The binder covers a patch of strands and loops on its target, a translation elongation factor EFTu-like domain-containing protein. The strands offer aromatic and aliphatic side chains, while the loops carry many charged ones. The binder is a nanobody that meets this surface mainly through its CDR2 and CDR3 loops.

Target sequence: MVEEKEDKKDQPKTEPKADKQPEGKAIGKISHYFGKLGVGIVELTGGLKVGDKIAILGATTDIEQTVESLELDHKSVEEAKSGDAIGLKVKDKTREGDTVYKL

Starting nanobody: QWQLVESGGGLVQAGGSLRLSCTASGFDVRKGLIGWYRQTAGNEREWVAFIYGNVLIEYADSVKGRFTISRDNAKNTVYLQMNSLKPEDTAVYYCAAEKSGDDDDDHWGQGTPVTVSS

Backbone model:
């Protein structure tokens, strides 16, 4: 009779699976990940700005980071909107289909 | 059927310029990550510059300000303009493309040697 359900994201212990429920709003999905660059391409369904805090969650992914830069149209931008595909530097590996949350 | 053909390498004096070309067939250069790597004797390949779609261009710190990557979509060709060349830029330069980062599905050209003499 062991309950492993956790519904608090601010616990310091490691999440065992991708069943974590973040407080943020889903604002995009990883469509491509380029491991040699450390860059995820994000198809946005919500707004995102440099300086925002985000989480990237998936079956093998549990990342929290600040947005350091956004790339669109081959240049750095300060913000991007729903419908944009943007380049995002990520601090660890992501996979196609991982969800990006704005915290 | 996917092919990358490089050209433009050669011998050049320090301070000079070269333009490398990479023409793709069987693959649309607008849709993948395409870029340049280089390899010196006894070392691993290092990335130099990339272009991905209408989203991303990146340069290695060692070439920023001297090298420019560009793309001619009508010719399905990616270029590397190399200016202010230094002897440490001497390497075999490879064009490479990948469709997805997760599977390390790199496609490489044959390499074009660049020698920068002092």
């Amino acid at each position: 009779m062991v309950e492993e359900k956790e519904d608090k994201k601010d616990q310091p212990k490691t999440e065992p699976k991708a069943d974590k429920q973040p407080e943020g709003k889903a604002i995009g999905k990883i469509s491509h990940y380029f491991g040699k660059l450390g860059v995820g391409i994000v198809e946005l369904t919500g707004g995102l700005k440099v300086g925002d805090k985000i989480a990237i969650l998936g079956a093998t992914t549990d990342i929290e980071q600040t947005v350091e830069s956004l790339e669109l149209d081959h240049k750095s931008v300060e913000e991007a909107k729903s419908g944009d595909a943007i380049g995002l530097k990520v601090k660890d590996k992501t996979r196609e289909g991982d969800t990006v949350y704005k915290l | 059927q996917w092919q990358l053909v490089e050209s433009g390498g050669g011998l050049v004096q320090a301070g000079g310029s070269l333009r490398l070309s990479c023409t793709a067939s069987g693959f649309d250069v607008r849709k993948g990550l395409i870029g340049w790597y280089r390899q010196t004797a006894g070392n691993e390949r290092e990335w130099v510059a990339f272009i991905y779609g209408n989203v991303l261009i990146e340069y290695a710190d060692s070439v920023k300000g001297r090298f420019t990557i560009s793309r001619d979509n009508a010719k399905n060709t990616v270029y590397l303009q190399m200016n202010s060349l230094k002897p440490e830029d001497t390497a075999v330069y490879y064009c490479a493309a990948e469709k997805s980062g997760d599977d390390d599905d790199d496609h490489w050209g044959q390499g074009t040697p660049v020698t920068v003499s002092s």

Residues are numbered sequentially along each chain, not by an antibody scheme. Every structure and every effect on binding described here is computed, not measured.

## Round 1: L56N and I57G

In the starting binder's CDR2, L56 rests against target V39 and E71, and I57 against target H74. Would switching to the L56N, I57G variant improve predicted binding?

No, it is a large setback, and no reliable complex emerges. Both replacements remove nonpolar surface and glycine loosens the backbone, so either could be responsible.

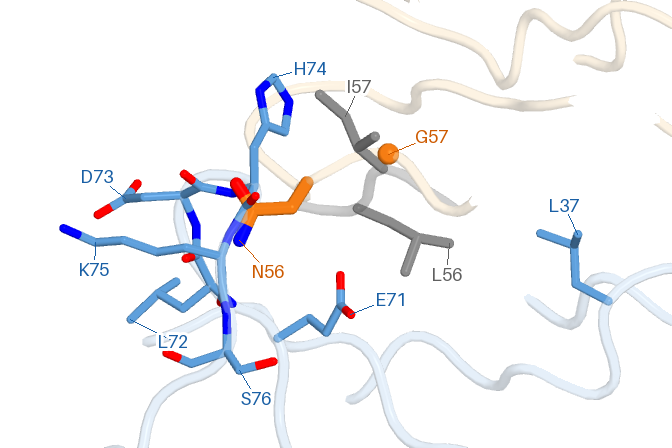
L56N and I57G laid onto the earlier pose near target E71 and H74, with old side chains gray, new ones orange and target residues blue. Here and below, any dashes link polar atoms that lie close in one sampled model; the text goes by what most predictions agree on, which may be fewer bonds.

## Round 2: V55I

Binder V55 touches target A85 and I86, and its backbone hydrogen-bonds to target H74. Does V55I raise predicted binding?

It does, and this variant becomes the current lead. Isoleucine keeps the backbone pairing and also reaches target I41, so its extra carbon probably fills spare nonpolar space. Hydrogen bonds also appear from binder Y37 to target K36 and from the binder's I57 backbone to target E71.

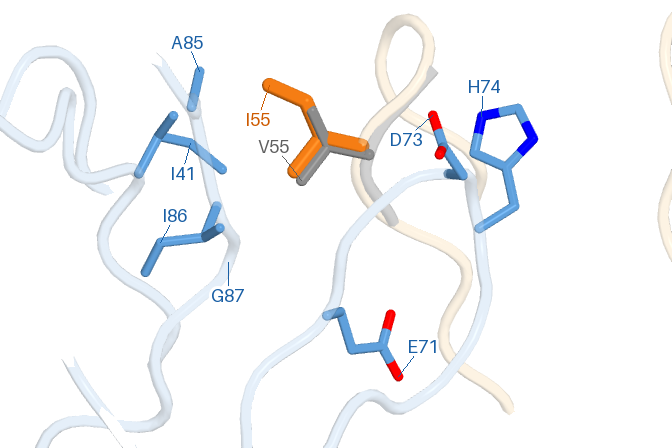
V55I beside target I41, H74, A85 and I86.

## Round 3: Y52L, L56I and I57W

Binder Y52 nestles among target H32, F34 and I41, hydrogen-bonding to the histidine. Binder L56 and I57 cover target V39, E71 and H74. What is the verdict on Y52L, L56I and I57W together?

Strongly detrimental in the prediction, with no dependable pose. The lost ring at 52 or the added bulk at 57 may be the cause.

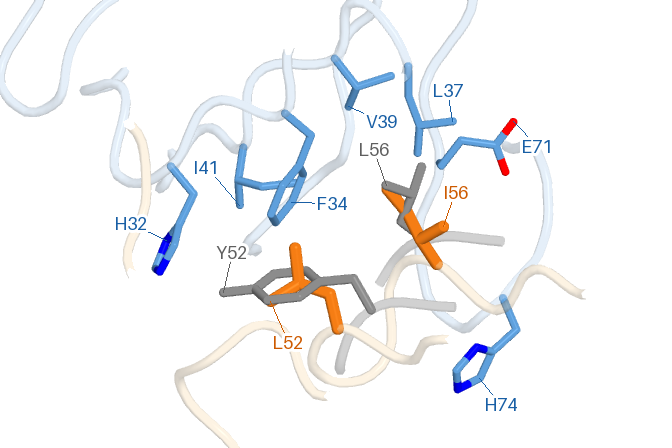
L56I and Y52L near target H32, F34, V39 and I41.

## Round 4: F50E

Binder F50 lies against target K36 and L37. True or false: with F50E, the nanobody is predicted to bind less well than the current lead?

True, far less well, and its placement becomes uncertain. Glutamate might pair with lysine, but it is probably a poor substitute for a ring against leucine and the lysine's hydrocarbon stem.

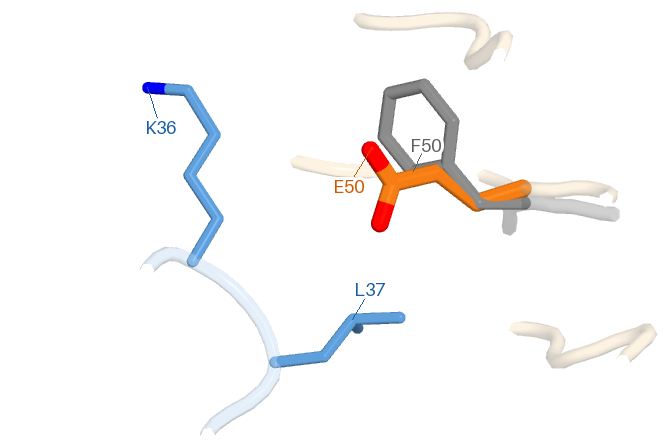
F50E beside target K36 and L37.

## Round 5: Y52V

Y52V alters only the binder ring that meets target H32, F34 and I41. Should you prioritize it when choosing binders to make?

No, predicted binding falls steeply, leaving no trustworthy pose. Valine is nonpolar but probably too short to span those residues as a flat ring does.

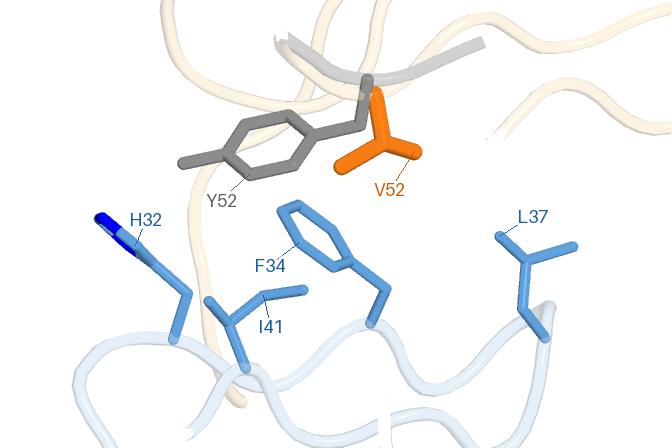
Y52V with target H32, F34, L37 and I41.

## Round 6: D106L

In the binder's CDR3, D106 forms a salt bridge with target K36. Would trading the current lead for the D106L variant improve modelled binding?

No, it is a setback. Leucine only grazes target K36, which also loses its hydrogen bond to binder Y37 and its salt bridge to binder E98. A new contact between binder L56 and target F34 apparently cannot offset this disrupted polar network.

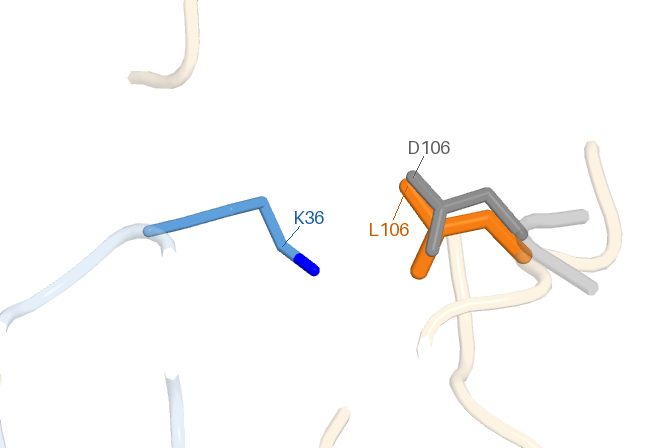
D106L next to target K36.

## Round 7: D28T and Y52F

Binder D28, in CDR1, has no lasting target contact, while Y52 hydrogen-bonds to target H32 and touches target F34 and I41. Do D28T and Y52F raise predicted binding?

They lower it sharply, and no convincing complex forms. Losing the tyrosine hydroxyl could matter, as could an indirect effect on CDR1, but this pair cannot separate the two.

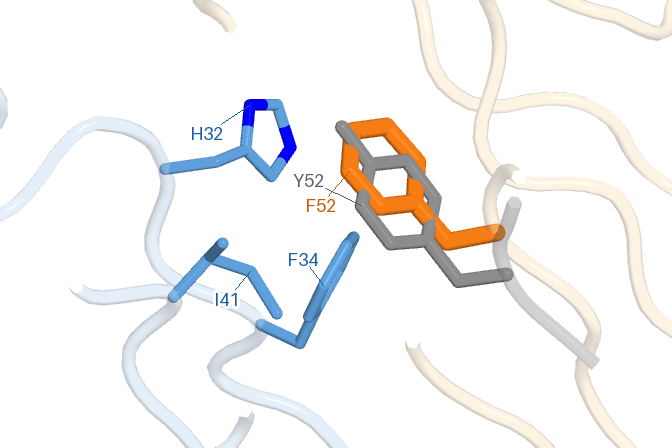
Y52F among target H32, F34 and I41.

## Round 8: Y52I, G53A and I55F

Binder Y52 and I55 both touch target I41, and the backbones of binder G53 and I55 bond to target H74. How do Y52I, G53A and I55F fare?

They are heavily detrimental to computed binding, and the pose is unresolved. Removing a ring at 52 and inserting one at 55 may spoil the fit against the strands.

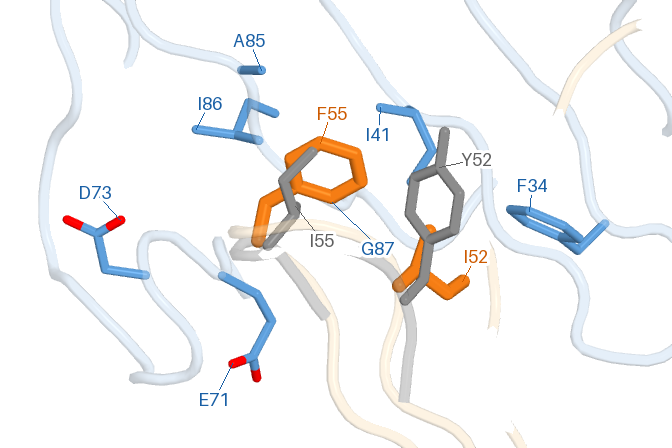
I55F and Y52I near target F34, I41, A85 and I86.

## Round 9: G53N and I57A

Binder G53 bonds through its backbone to target H74. Binder I57 leans on that histidine and makes a backbone bond to target E71. True or false: G53N with I57A weakens predicted binding?

False; it strengthens it, and this becomes the current lead. Both positions keep their contacts. Binder L56 now also reaches target F34 and I41, although binder F50 leaves target L37. The smaller alanine may let CDR2 settle closer, but the asparagine could contribute too.

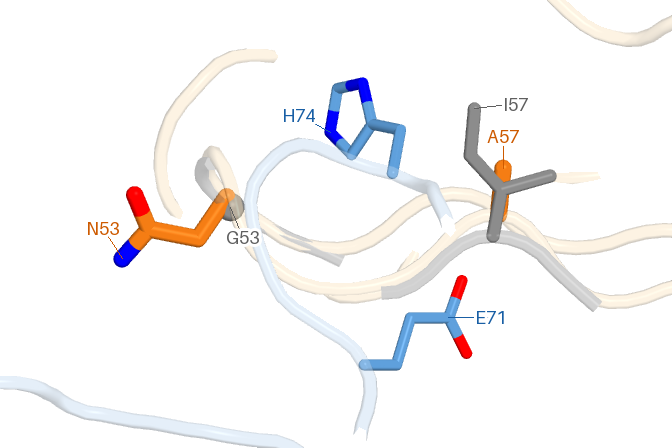
I57A and G53N beside target E71 and H74.

## Round 10: N54P

Binder N54 pairs backbone to backbone with target D73. Does N54P deserve priority?

No, expected binding drops a long way, with no credible pose. Proline lacks a backbone NH and restricts the chain's angles, which likely disrupts this pairing.

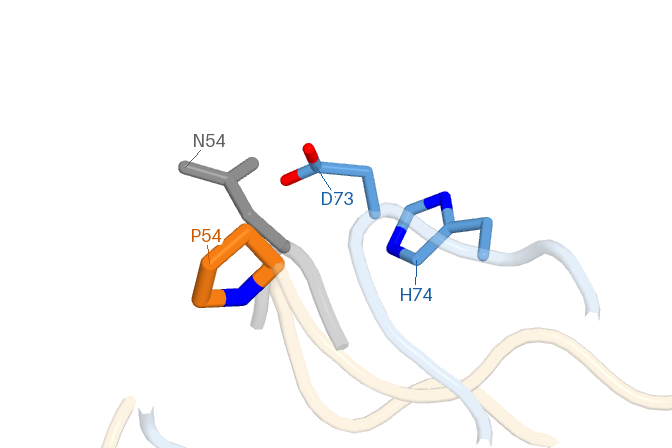
N54P with target D73 and H74.

## Round 11: F50H, A57W and D106N

Binder F50 contacts target K36, which binder D106 now only brushes, and binder A57 meets target E71 and H74. Would adopting F50H, A57W and D106N improve predicted binding?

No, it is a major setback. Binder H50 touches target L37, and binder N106 stays marginal. Binder W57 retains target H74 but loses the bond to E71, while binder I51 and N53 let go of H74. Tryptophan may crowd this loop, and new CDR3 contacts do not compensate.

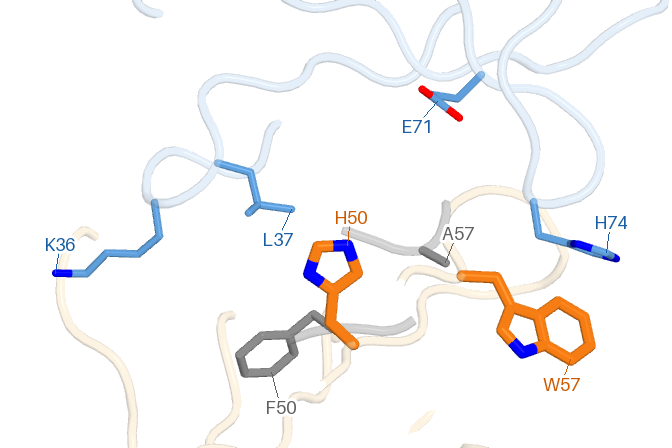
A57W and F50H near target K36, L37, E71 and H74.

## Round 12: E58Y

Binder E58 touches target L37 and forms a salt bridge with target K89, but sits near the like-charged target E71. Does E58Y raise computed binding?

It doesn't; it lowers it greatly. Tyrosine lies against target L37, V39 and E71, but the salt bridge goes, as do the links from binder A57 to target E71 and from binder F50 and E98 to target K36. These losses seem to outweigh any relief from repulsion.

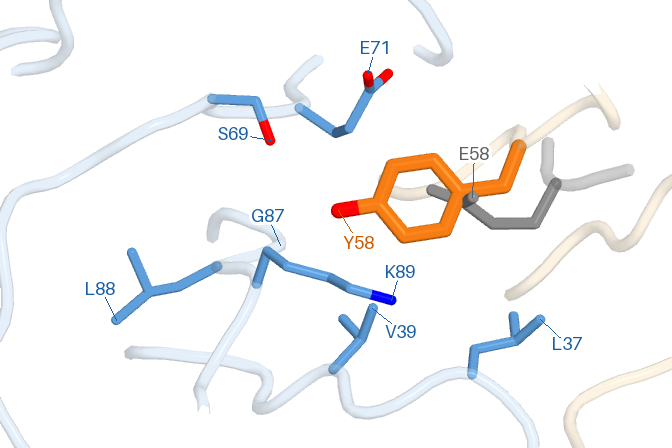
E58Y among target L37, V39, E71 and K89.

## Round 13: Y52F and D106E

Binder Y52 still hydrogen-bonds to target H32, and binder D106 skims target K36. What is the verdict on Y52F with D106E?

Neutral: predicted binding is about the same, so the current lead stays. Binder F52 keeps the ring contacts with target H32, F34 and I41, while binder E106 finds no stable partner. The hydroxyl therefore looks dispensable here, suggesting that round 7 reflects D28T or the earlier CDR2 sequence.

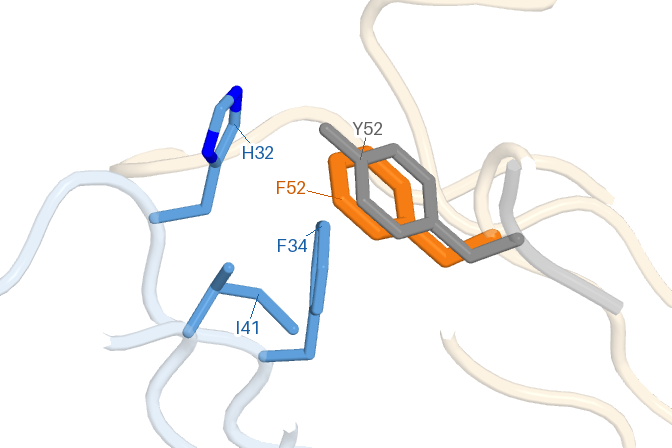
Y52F against target H32, F34 and I41.

## Round 14: L33I, Y52G and L56I

Binder L33, in CDR1, covers target F34, K36 and L37, and binder Y52 and L56 share target F34 and I41. True or false: L33I, Y52G and L56I reduce modelled binding?

True, severely, and no pose can be trusted. Removing the ring at 52 is a likely cause, though both isoleucines may also fit poorly.

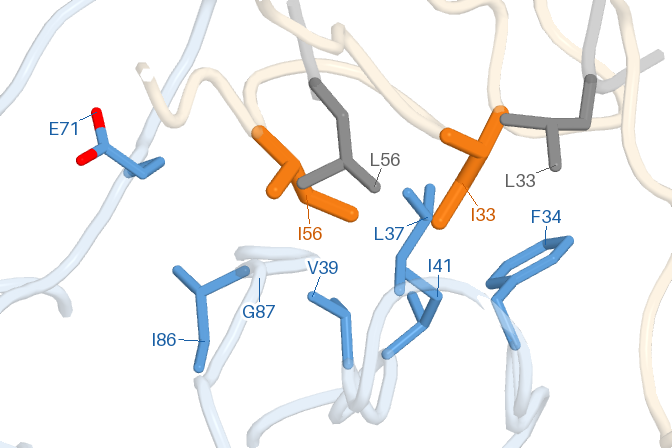
L56I and L33I near target F34, L37, V39 and I41.

## Round 15: A57I

Binder A57 touches target H74 and bonds through its backbone to target E71. Should you prioritize A57I, which restores the starting residue?

No, predicted binding falls. Isoleucine still touches the histidine, but the backbone bond disappears and binder L56 loses target I41. This single replacement supports a role for alanine in round 9. Isoleucine does allow that bond in round 2, so alanine's advantage probably lies in the loop's overall fit.

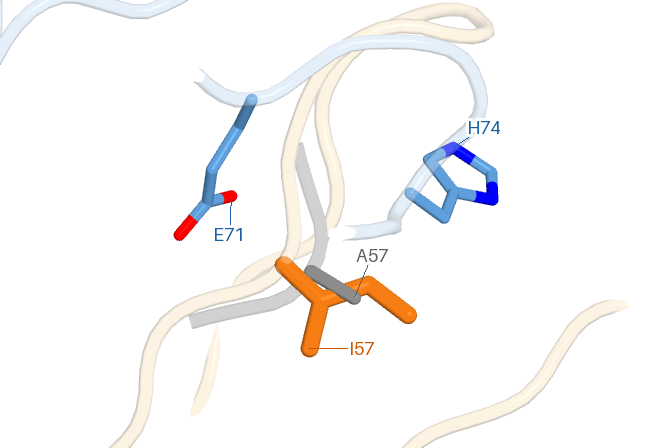
A57I beside target E71 and H74.

## Round 16: Y52L, L56R and G101S

Binder Y52 and L56 press on target F34 and I41, while binder G101 lightly meets target Y33, F34 and G35. Would a variant with Y52L, L56R and G101S improve on the current lead?

No, the prediction is a severe setback with no settled pose. Losing the ring and putting a charge against nonpolar strand residues are both plausible causes.

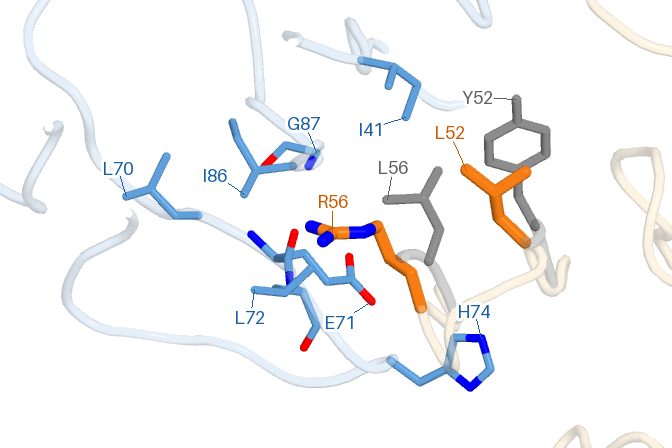
L56R and Y52L laid onto the earlier pose near target I41, E71, H74 and I86.

## Round 17: G32A, Y52F and N53R

Binder G32 has no persistent target contact, Y52 sits against target H32, F34 and I41, and binder N53 makes a backbone bond to target H74. Do G32A, Y52F and N53R raise predicted binding?

They do, giving a new current lead. Binder F52 keeps the ring contacts, R53 keeps the backbone bond, and A32 still has no steady partner. Binder F50 regains target L37, and binder E98 gains target F34 and a hydrogen bond to the G35 backbone, while some other packing is lost. The contacts do not reveal which replacement helps.

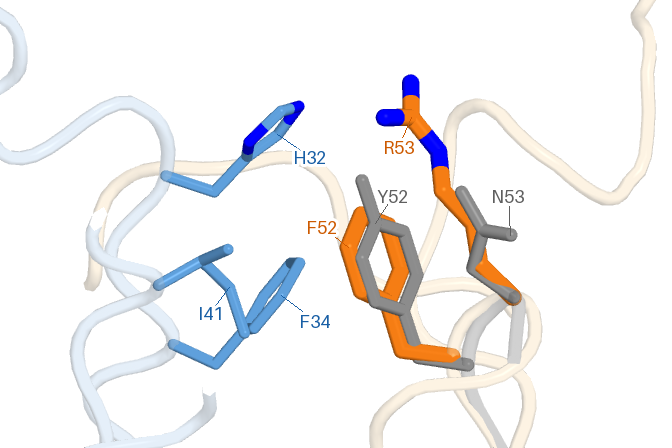
Y52F and N53R with target H32, F34 and I41.

## What this target wants

The best design overall carries G32A, Y52F, G53R, V55I and I57A. It is predicted to bind far better than the start, with a confidently modelled interface.

Final nanobody: QWQLVESGGGLVQAGGSLRLSCTASGFDVRKALIGWYRQTAGNEREWVAFIFRNILAEYADSVKGRFTISRDNAKNTVYLQMNSLKPEDTAVYYCAAEKSGDDDDDHWGQGTPVTVSS

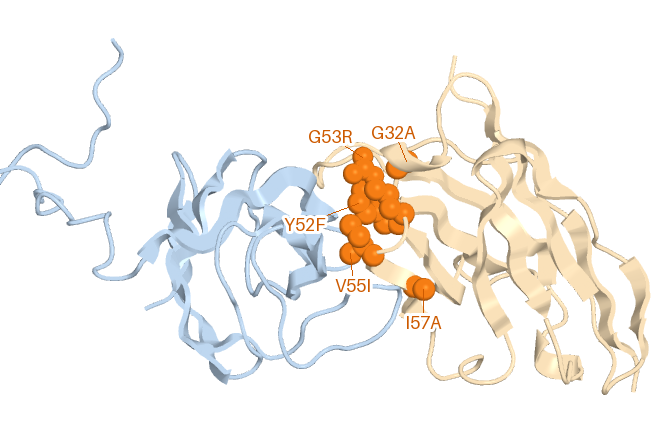
The whole final complex, with the target pale blue, the binder pale orange and side chains that differ from the start as orange spheres.

The predictions favor a nonpolar CDR2 core against target H32, F34, V39, I41, A85 and I86. On the binder, that means an aromatic ring at 52, isoleucine at 55 and leucine at 56, although 56 is never changed alone. Binder L33 and F50 extend this cover to target L37.

They also favor backbone hydrogen bonds from binder 53, 54, 55 and 57 to the target's E71 to H74 loop, with a small alanine at 57. In the final model, CDR3 adds backbone bonds around target Y33 and salt bridges from binder D102 and D103 to target K93.

The clearest binder replacements to avoid are glutamate at 50, valine at 52, proline at 54, tyrosine at 58 and, less severely, isoleucine at 57 and leucine at 106. Every variant without a ring at 52 is predicted to bind far worse.